# Mutating a minibinder against a bacterial histidine kinase

Target, a bacterial histidine kinase or one domain of it: MDDALIAAAILTGPDAIICADRDGVITFWNASAQRVFGYTPAEAAGQSLDLIIPERLRARHWKGWQTVMATGQSRYGDGDLLSVPAVRKDGSTISVEFTIAPLFGVDDEMFGMAATLRDVTARFEETRELRRQLAART

Starting minibinder, 92 residues: GERQLALAKKLMRLELDPTKDSLAFQVKVYQKLIDVFAKLKKNGIGDKKVNERHISVSKRFKANAKKNAKKKMKAIKAYYEQVIKDLEEELQ

The predicted pose of the binder on its target:
Amino acid sequence: MDDALIAAAILTGPDAIICADRDGVITFWNASAQRVFGYTPAEAAGQSLDLIIPERLRARHWKGWQTVMATGQSRYGDGDLLSVPAVRKDGSTISVEFTIAPLFGVDDEMFGMAATLRDVTARFEETRELRRQLAART
Amino acid sequence: GERQLALAKKLMRLELDPTKDSLAFQVKVYQKLIDVFAKLKKNGIGDKKVNERHISVSKRFKANAKKNAKKKMKAIKAYYEQVIKDLEEELQ
């Protein structure tokens, strides 16, 4: 399992990092991911990515996930920055942006995904409010 | 009015600046992957073919991130420049 461990070590740092296997089961969750989402590594490891996905978006997520695992390509294209809602342990909704990297093993099969992400809730909310004010034309 | 014009200019910056920052974030992520897997390959650590594949994929993702950000920034700029132009014409 050296390749998954190597990939996880490469992605360690101040940015939030989550790895999941082909089934979407969390295999790595760093301290920064805990700060963003509220779950400790022990709470998150072994759990489904459903843990942080709003229920209304789960079906769409898993459909896209299956496509990526079958083809090795994301539904948004290689190198896309993804911007989606997510849910914290306390139930609050946040906006995250993330970029993904597939993880490959010796059998040339993708065995999982690594995501590096940031909480962008404050910026998302500020921009949304200003757009509303611009449209109002007081 | 003048308030709407100021808001439009502010929004243009608030969408362009974060896009540049997000690209820098993506480039950092993919460059770190490239550097580490290249070091593993150079030192004979891990499977050579696996290391080469991660390098190749990471380089492609990095190049695509730059292309995608450029397209997004161009679209943001064009949109707000038109909004600003329309508002300036309304003030005359």
């Amino acid at each position: 399992m050296d390749d998954a461990l190597i990939a996880a070590a490469i992605l360690t740092g101040p940015d939030a990092i989550i790895c999941a296997d082909r089934d979407g089961v969390i295999t790595f969750w760093n301290a920064s991911a805990q700060r963003v989402f509220g779950y400790t590594p022990a709470e998150a490891a072994g759990q489904s990515l459903d843990l942080i996905i709003p229920e209304r978006l789960r079906a769409r997520h898993w459909k896209g996930w299956q496509t990526v695992m079958a083809t090795g390509q994301s539904r948004y294209g290689d190198g896309d920055l993804l911007s989606v809602p997510a849910v914290r342990k306390d139930g609050s909704t946040i906006s995250v942006e993330f970029t993904i990297a597939p993880l490959f093993g010796v059998d040339d099969e993708m065995f999982g995904m690594a995501a590096t992400l940031r909480d962008v809730t404050a910026r998302f909310e500020e921009t949304r409010e200003l757009r509303r004010q611009l449209a109002a034309r007081t | 009015g003048e308030r709407q014009l100021a808001l439009a200019k502010k929004l243009m910056r608030l969408e362009l600046d974060p896009t540049k920052d997000s690209l820098a974030f993506q480039v950092k992520v993919y460059q770190k992957l490239i550097d580490v897997f290249a070091k593993l390959k150079k030192n004979g650590i891990g499977d050579k073919k696996v290391n080469e594949r991660h390098i190749s994929v990471s380089k492609r993702f990095k190049a695509n991130a730059k292309k995608n950000a450029k397209k997004k920034m161009k679209a943001i700029k064009a949109y707000y420049e038109q909004v600003i132009k329309d508002l300036e014409e309304e003030l005359q």

Binder helix 1 runs along the target helix carrying Leu130 and Leu134, then crosses the target's strands near Thr99 and Arg118. Binder helix 2 lies by target Phe104 and the loops containing Asp78 and Asp108. Every structure and change in binding here comes from calculation, not experiment.

Each variant is compared with the parent sequence, the best design so far. All mutations are in the binder.

## 1. Positions 60 and 64

Q: In helix 2, Arg60 forms a salt bridge with target Asp78, and Asn64 hydrogen-bonds to that residue's backbone. What do p.Arg60Tyr and p.Asn64Ser do together?

A: Predicted affinity decreases sharply, and the variant cannot be placed reliably on the target. Losing the positive charge and shortening the amide side chain may release this acidic loop, though the two effects cannot be separated.

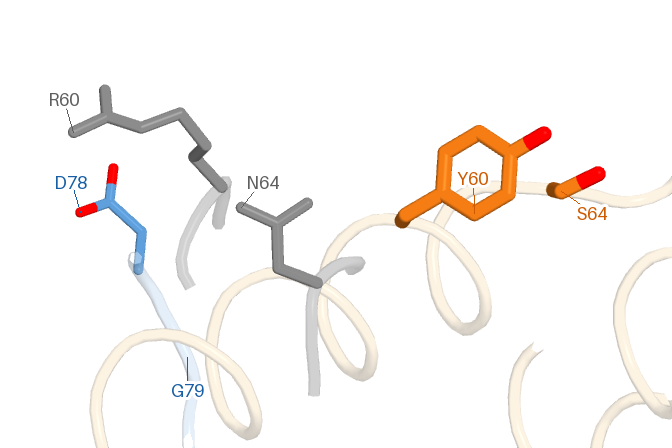
p.Arg60Tyr and p.Asn64Ser overlaid on the parent's pose near target Asp78 and Gly79, with old side chains gray, new ones orange and target residues blue. Each close-up shows one of several predicted models, with close polar atoms joined by dashes; the text goes by what most predictions agree on, which may be fewer bonds.

## 2. Position 58

Q: Ser58 in helix 2 has no consistent target partner. How does p.Ser58Tyr fare?

A: It is computed to be favorable and enters the parent sequence. Tyr58 rests against target Ala101 and hydrogen-bonds to the Pro102 backbone. Reaching this strand apparently outweighs the loss of two hydrogen bonds from helix 1 to target Thr99.

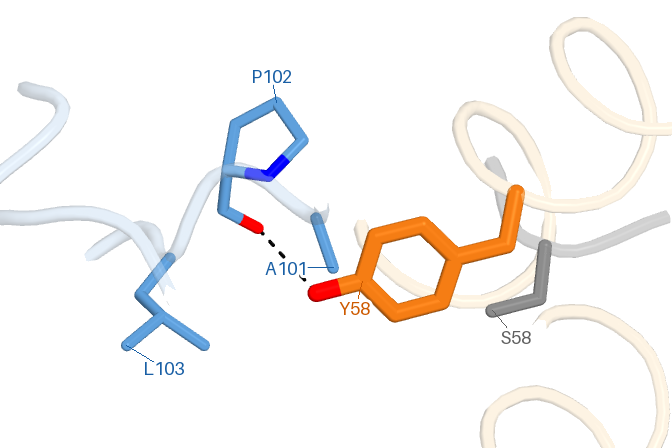
p.Ser58Tyr beside target Ala101, Pro102 and Leu103.

## 3. Position 33

Q: Leu33 in helix 1 lies against target Ile10. What follows from p.Leu33Val?

A: The calculation strongly disfavors it. Val33 still touches Ile10, so that contact does not explain the drop. A shorter, β-branched side chain may fill the space poorly and suit the helix less.

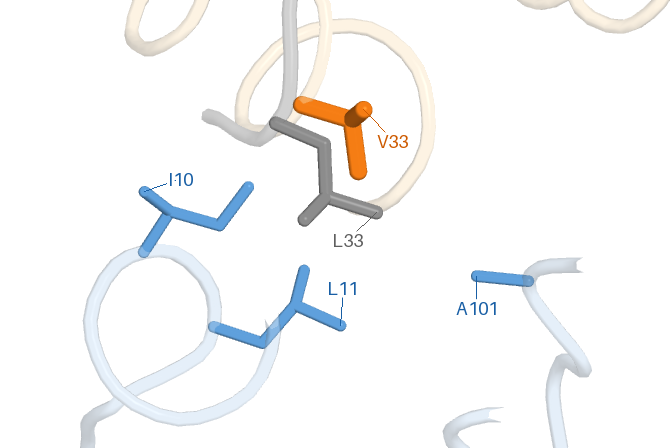
p.Leu33Val with target Ile10, Leu11 and Ala101.

## 4. Position 68

Q: Asn68 in helix 2 only grazes target Asp78. What is the effect of p.Asn68Arg?

A: Predicted affinity holds steady, so the parent stays. Arg68 hydrogen-bonds to the backbone of target Gly77, while binder Asp21 loses its salt bridge to target Arg118. Gains and losses may cancel.

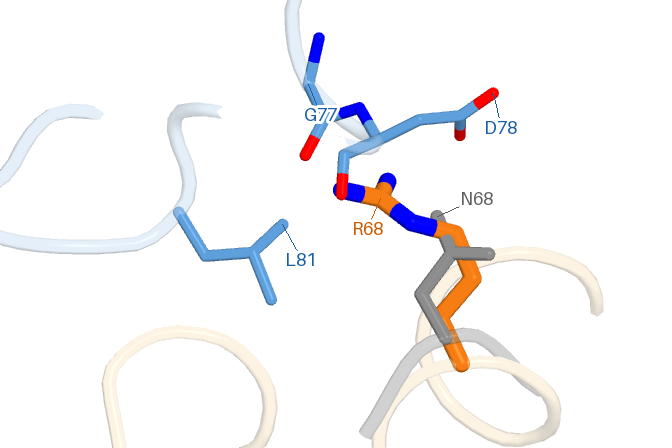
p.Asn68Arg near target Gly77, Asp78 and Leu81.

## 5. Positions 15 and 33

Q: In helix 1, Glu15 touches target Thr127 and pairs with Arg131, while Leu33 meets target Ile10. What about p.Glu15Ser with p.Leu33Phe?

A: The pair is computed to be neutral and is left behind. Ser15 gives up the salt bridge, and Phe33 reaches target Ala101 and Ala114. Position 33 seems to have room for a larger hydrophobic group.

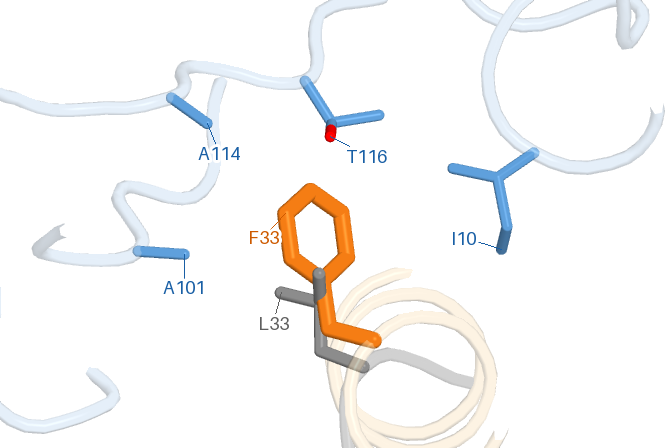
p.Leu33Phe among target Ile10, Ala101, Ala114 and Thr116.

## 6. Positions 25 and 30

Q: In helix 1, Phe25 contacts target Asp15, Thr116 and Arg118; Tyr30 touches target Thr99 and bonds to the Ile100 backbone. How do p.Phe25Arg and p.Tyr30Arg compare?

A: Little change is expected, and neither is kept. Arg30 preserves the backbone bond. Arg25 pairs with target Asp15 but sits near the positive Arg118, so repulsion may offset attraction.

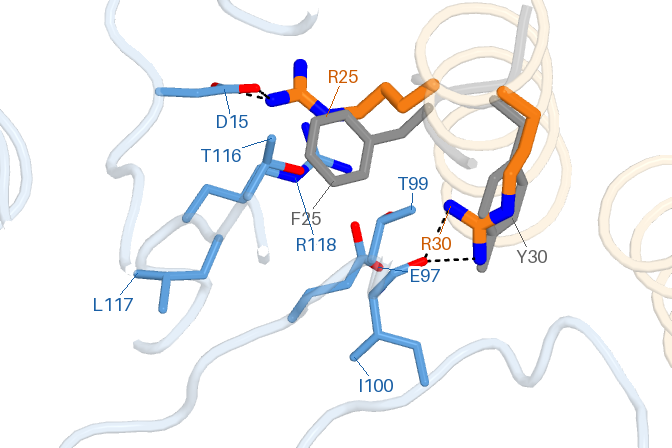
p.Phe25Arg and p.Tyr30Arg near target Asp15, Thr99, Ile100 and Arg118.

## 7. Positions 26 and 57

Q: Gln26 in helix 1 brushes target Thr99, and Val57 in helix 2 rests on target Phe104. What comes of p.Gln26Ser plus p.Val57Arg?

A: Together they are expected to hurt badly. Ser26 makes only faint contact. Arg57 keeps Phe104 and pairs with target Asp108, but the binder shifts and Leu7 leaves target Leu134. The displacement may be the cost, and either mutation could cause it.

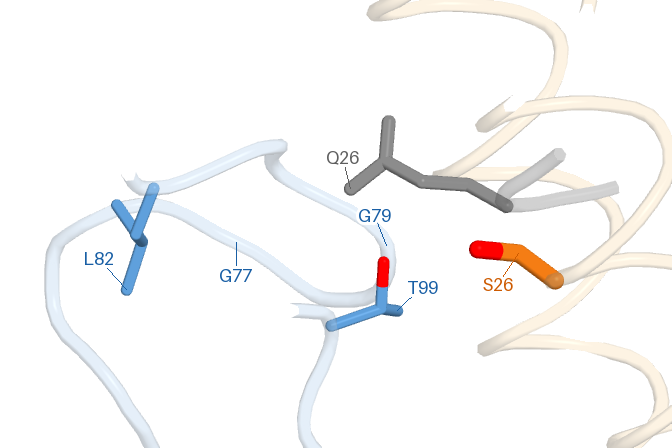
p.Gln26Ser near target Gly77, Gly79, Leu82 and Thr99.

## 8. Position 54

Q: His54 in helix 2 sits against target Phe104 and hydrogen-bonds to its backbone. What does p.His54Lys do?

A: It is computed to be highly unfavorable. Lys54 retains both interactions and adds a salt bridge to target Asp3, although several helix 1 contacts disappear. A flexible, charged chain may fit here less well than a compact ring.

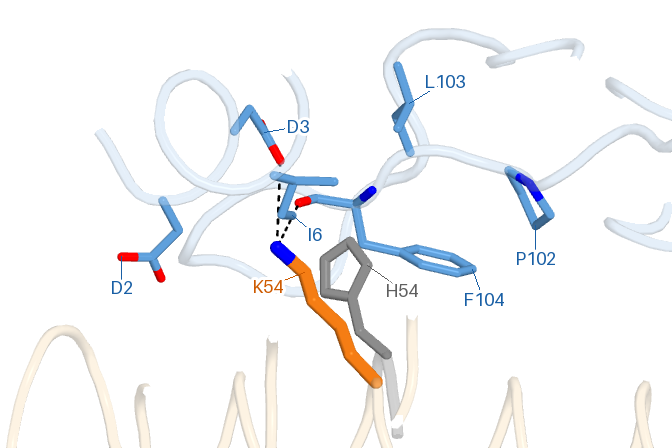
p.His54Lys with target Asp3, Leu103 and Phe104.

## 9. Position 61

Q: Phe61 in helix 2 leans on target Pro102. What happens with p.Phe61Tyr?

A: The calculation has no clear preference, so phenylalanine remains. Tyr61 keeps Pro102 and also touches target Gly77. The shared ring probably does the work, as the hydroxyl finds no hydrogen bond to the target.

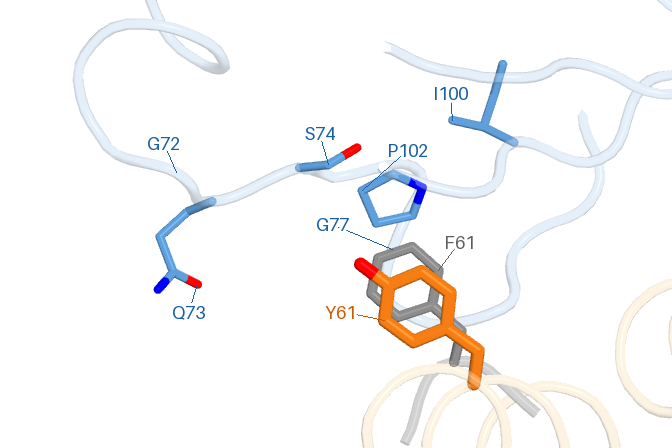
p.Phe61Tyr near target Gly77, Ile100 and Pro102.

## 10. Position 15

Q: Glu15 contacts target Thr127 and forms a salt bridge with Arg131. How does p.Glu15Leu perform alone?

A: Predicted affinity is essentially unchanged, as is the parent. Leu15 scarcely reaches either residue, which suggests the salt bridge contributes little, as is common for exposed charge pairs.

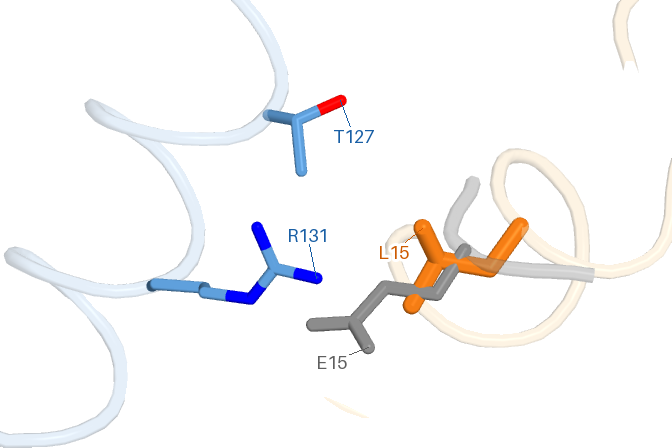
p.Glu15Leu facing target Thr127 and Arg131.

## 11. Positions 32 and 54

Q: Lys32 in helix 1 touches target Ile10, and His54 engages target Phe104. What results from p.Lys32Met and p.His54Trp?

A: Predicted affinity decreases steeply. Met32 has no lasting target contact, while Trp54 keeps Phe104 and adds target Leu103 and Phe111. More contact need not mean better fit. The lysine result casts suspicion on position 54, but Met32 could share responsibility.

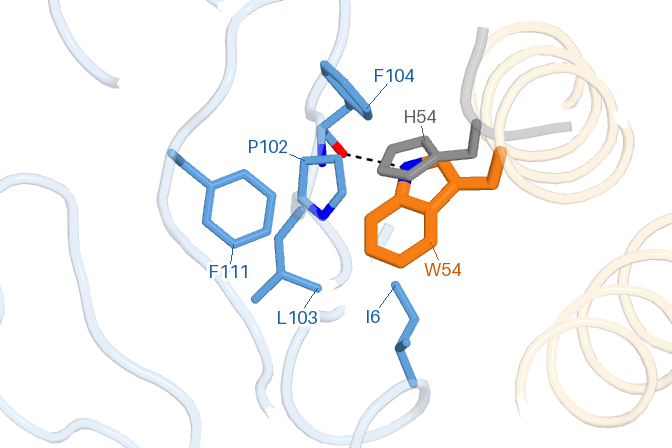
p.His54Trp among target Ile6, Leu103, Phe104 and Phe111.

## 12. Positions 15 and 68

Q: Glu15 pairs with target Arg131, and Asn68 skims target Asp78. What do p.Glu15Arg and p.Asn68Lys bring?

A: They are expected neither to help nor to hurt, and are not retained. Arg15 and Lys68 form salt bridges with target Asp80 and Asp78, respectively, but Arg15 also approaches the like-charged Arg131. Both positions appear tolerant.

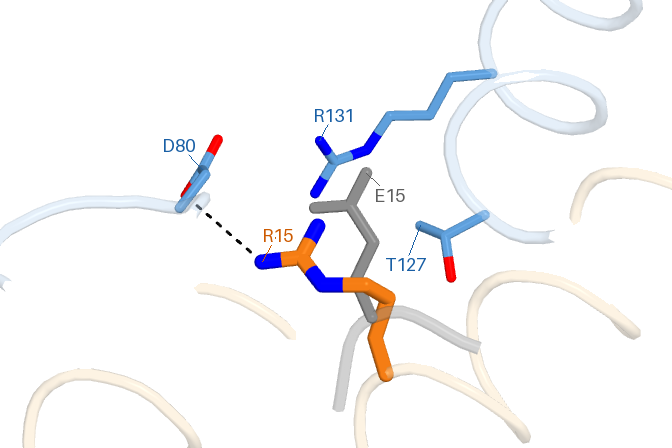
p.Glu15Arg with target Asp80, Thr127 and Arg131.

## 13. Position 53

Q: Arg53 in helix 2 lies on target Phe104 and holds Asp108 through a salt bridge and a backbone hydrogen bond. What is the outcome of p.Arg53Ala?

A: The calculation disfavors it. Ala53 only just reaches Asp108. Arginine's length and charge probably both serve this mixed aromatic and acidic patch.

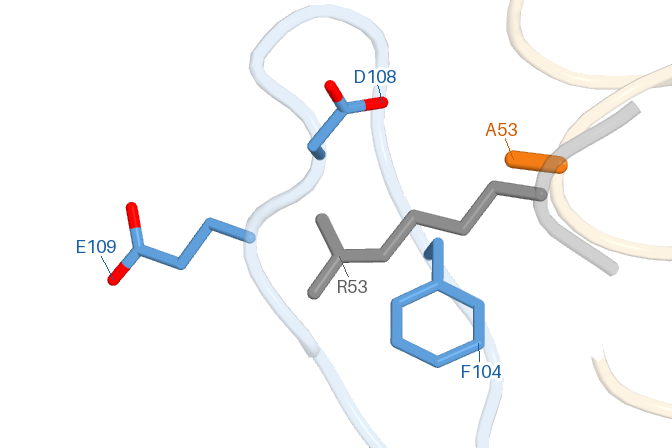
p.Arg53Ala near target Phe104, Asp108 and Glu109.

## 14. Positions 7 and 28

Q: In helix 1, Leu7 nestles against target Leu130, Gln133 and Leu134, while Lys28 has no regular partner. What about p.Leu7Ile with p.Lys28Arg?

A: The variant is computed to be on a par with the parent, which stands. Ile7 keeps the same neighbors, and Arg28 comes near the positive target Arg118. Both swaps conserve side-chain chemistry, which may explain the tolerance.

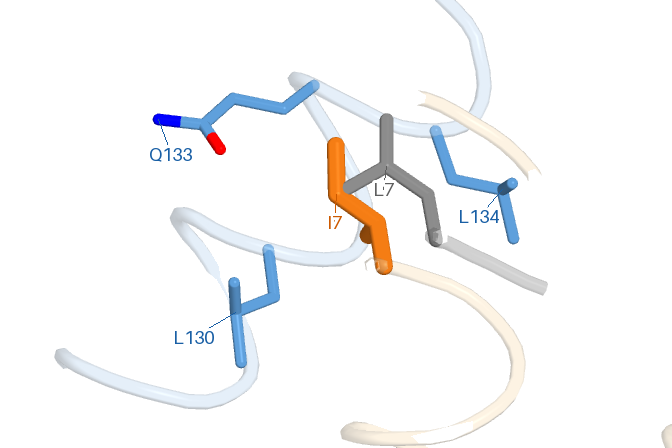
p.Leu7Ile against target Leu130, Gln133 and Leu134.

## 15. Position 58

Q: Tyr58 touches target Ala101 and bonds to the Pro102 backbone. How does p.Tyr58Gln compare?

A: Predicted affinity decreases. Gln58 loses the hydrogen bond and hardly meets Ala101. Like serine, it seems to lack the reach and flat surface that tyrosine offers this strand.

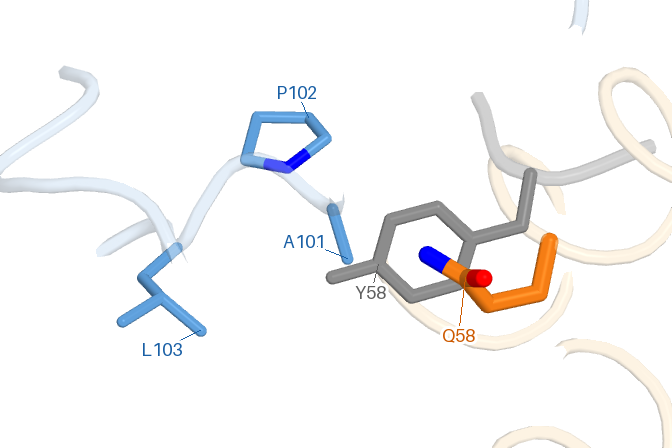
p.Tyr58Gln beside target Ala101, Pro102 and Leu103.

## 16. Positions 18 and 36

Q: In helix 1, Pro18 touches target Arg123, while Val36 has no persistent target contact. What do p.Pro18Asn and p.Val36Ala do?

A: The calculation favors the pair, and both are carried forward. Asn18 stays against Arg123, Ala36 meets target Ile10, and binder Leu40 now reaches target Ile6. Removing a rigid proline and a β-branched valine may let the helix settle closer, but neither can be credited alone.

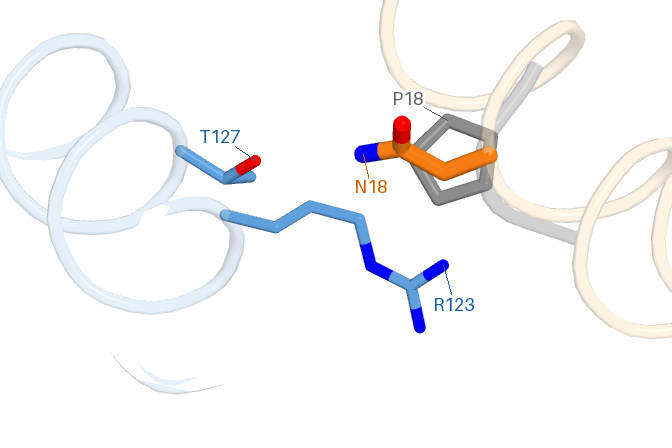
p.Pro18Asn near target Arg123 and Thr127.

## The resulting design

The best design combines p.Pro18Asn, p.Val36Ala and p.Ser58Tyr. Its interface is modelled with confidence, and its predicted affinity is far above that of the starting binder.

Final sequence: GERQLALAKKLMRLELDNTKDSLAFQVKVYQKLIDAFAKLKKNGIGDKKVNERHISVYKRFKANAKKNAKKKMKAIKAYYEQVIKDLEEELQ

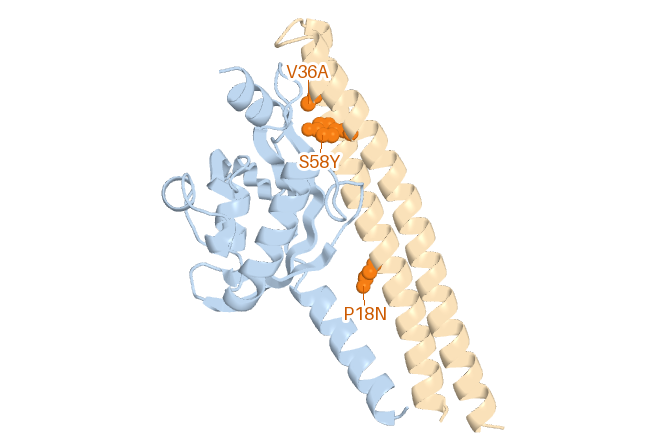
The final complex, with the target pale blue, the binder pale orange and side chains that differ from the start as orange spheres.

## What this target wants from a binder

The clearest predicted preferences lie on binder helix 2: tyrosine at 58 for target Ala101 and Pro102, histidine at 54 against target Phe104, and arginine at 53 for target Phe104 and Asp108. The predictions also favor keeping Arg60 and Asn64 together beside target Asp78, and accept either phenylalanine or tyrosine at 61.

On helix 1, they favor a sizeable hydrophobic residue at 33 and the combination of Asn18 and Ala36. Binder Leu7 and Leu11 cover target Leu130 and Leu134 in the model, though neither is tested alone. Positions 15 and 68 look permissive.

The calculations argue against valine at 33, lysine at 54, alanine at 53, and serine or glutamine at 58. They also disfavor three pairs: Tyr60 with Ser64, Ser26 with Arg57, and Met32 with Trp54. No variant whose mutated residues form a new salt bridge improves predicted affinity, so close fit appears to matter more than added charge.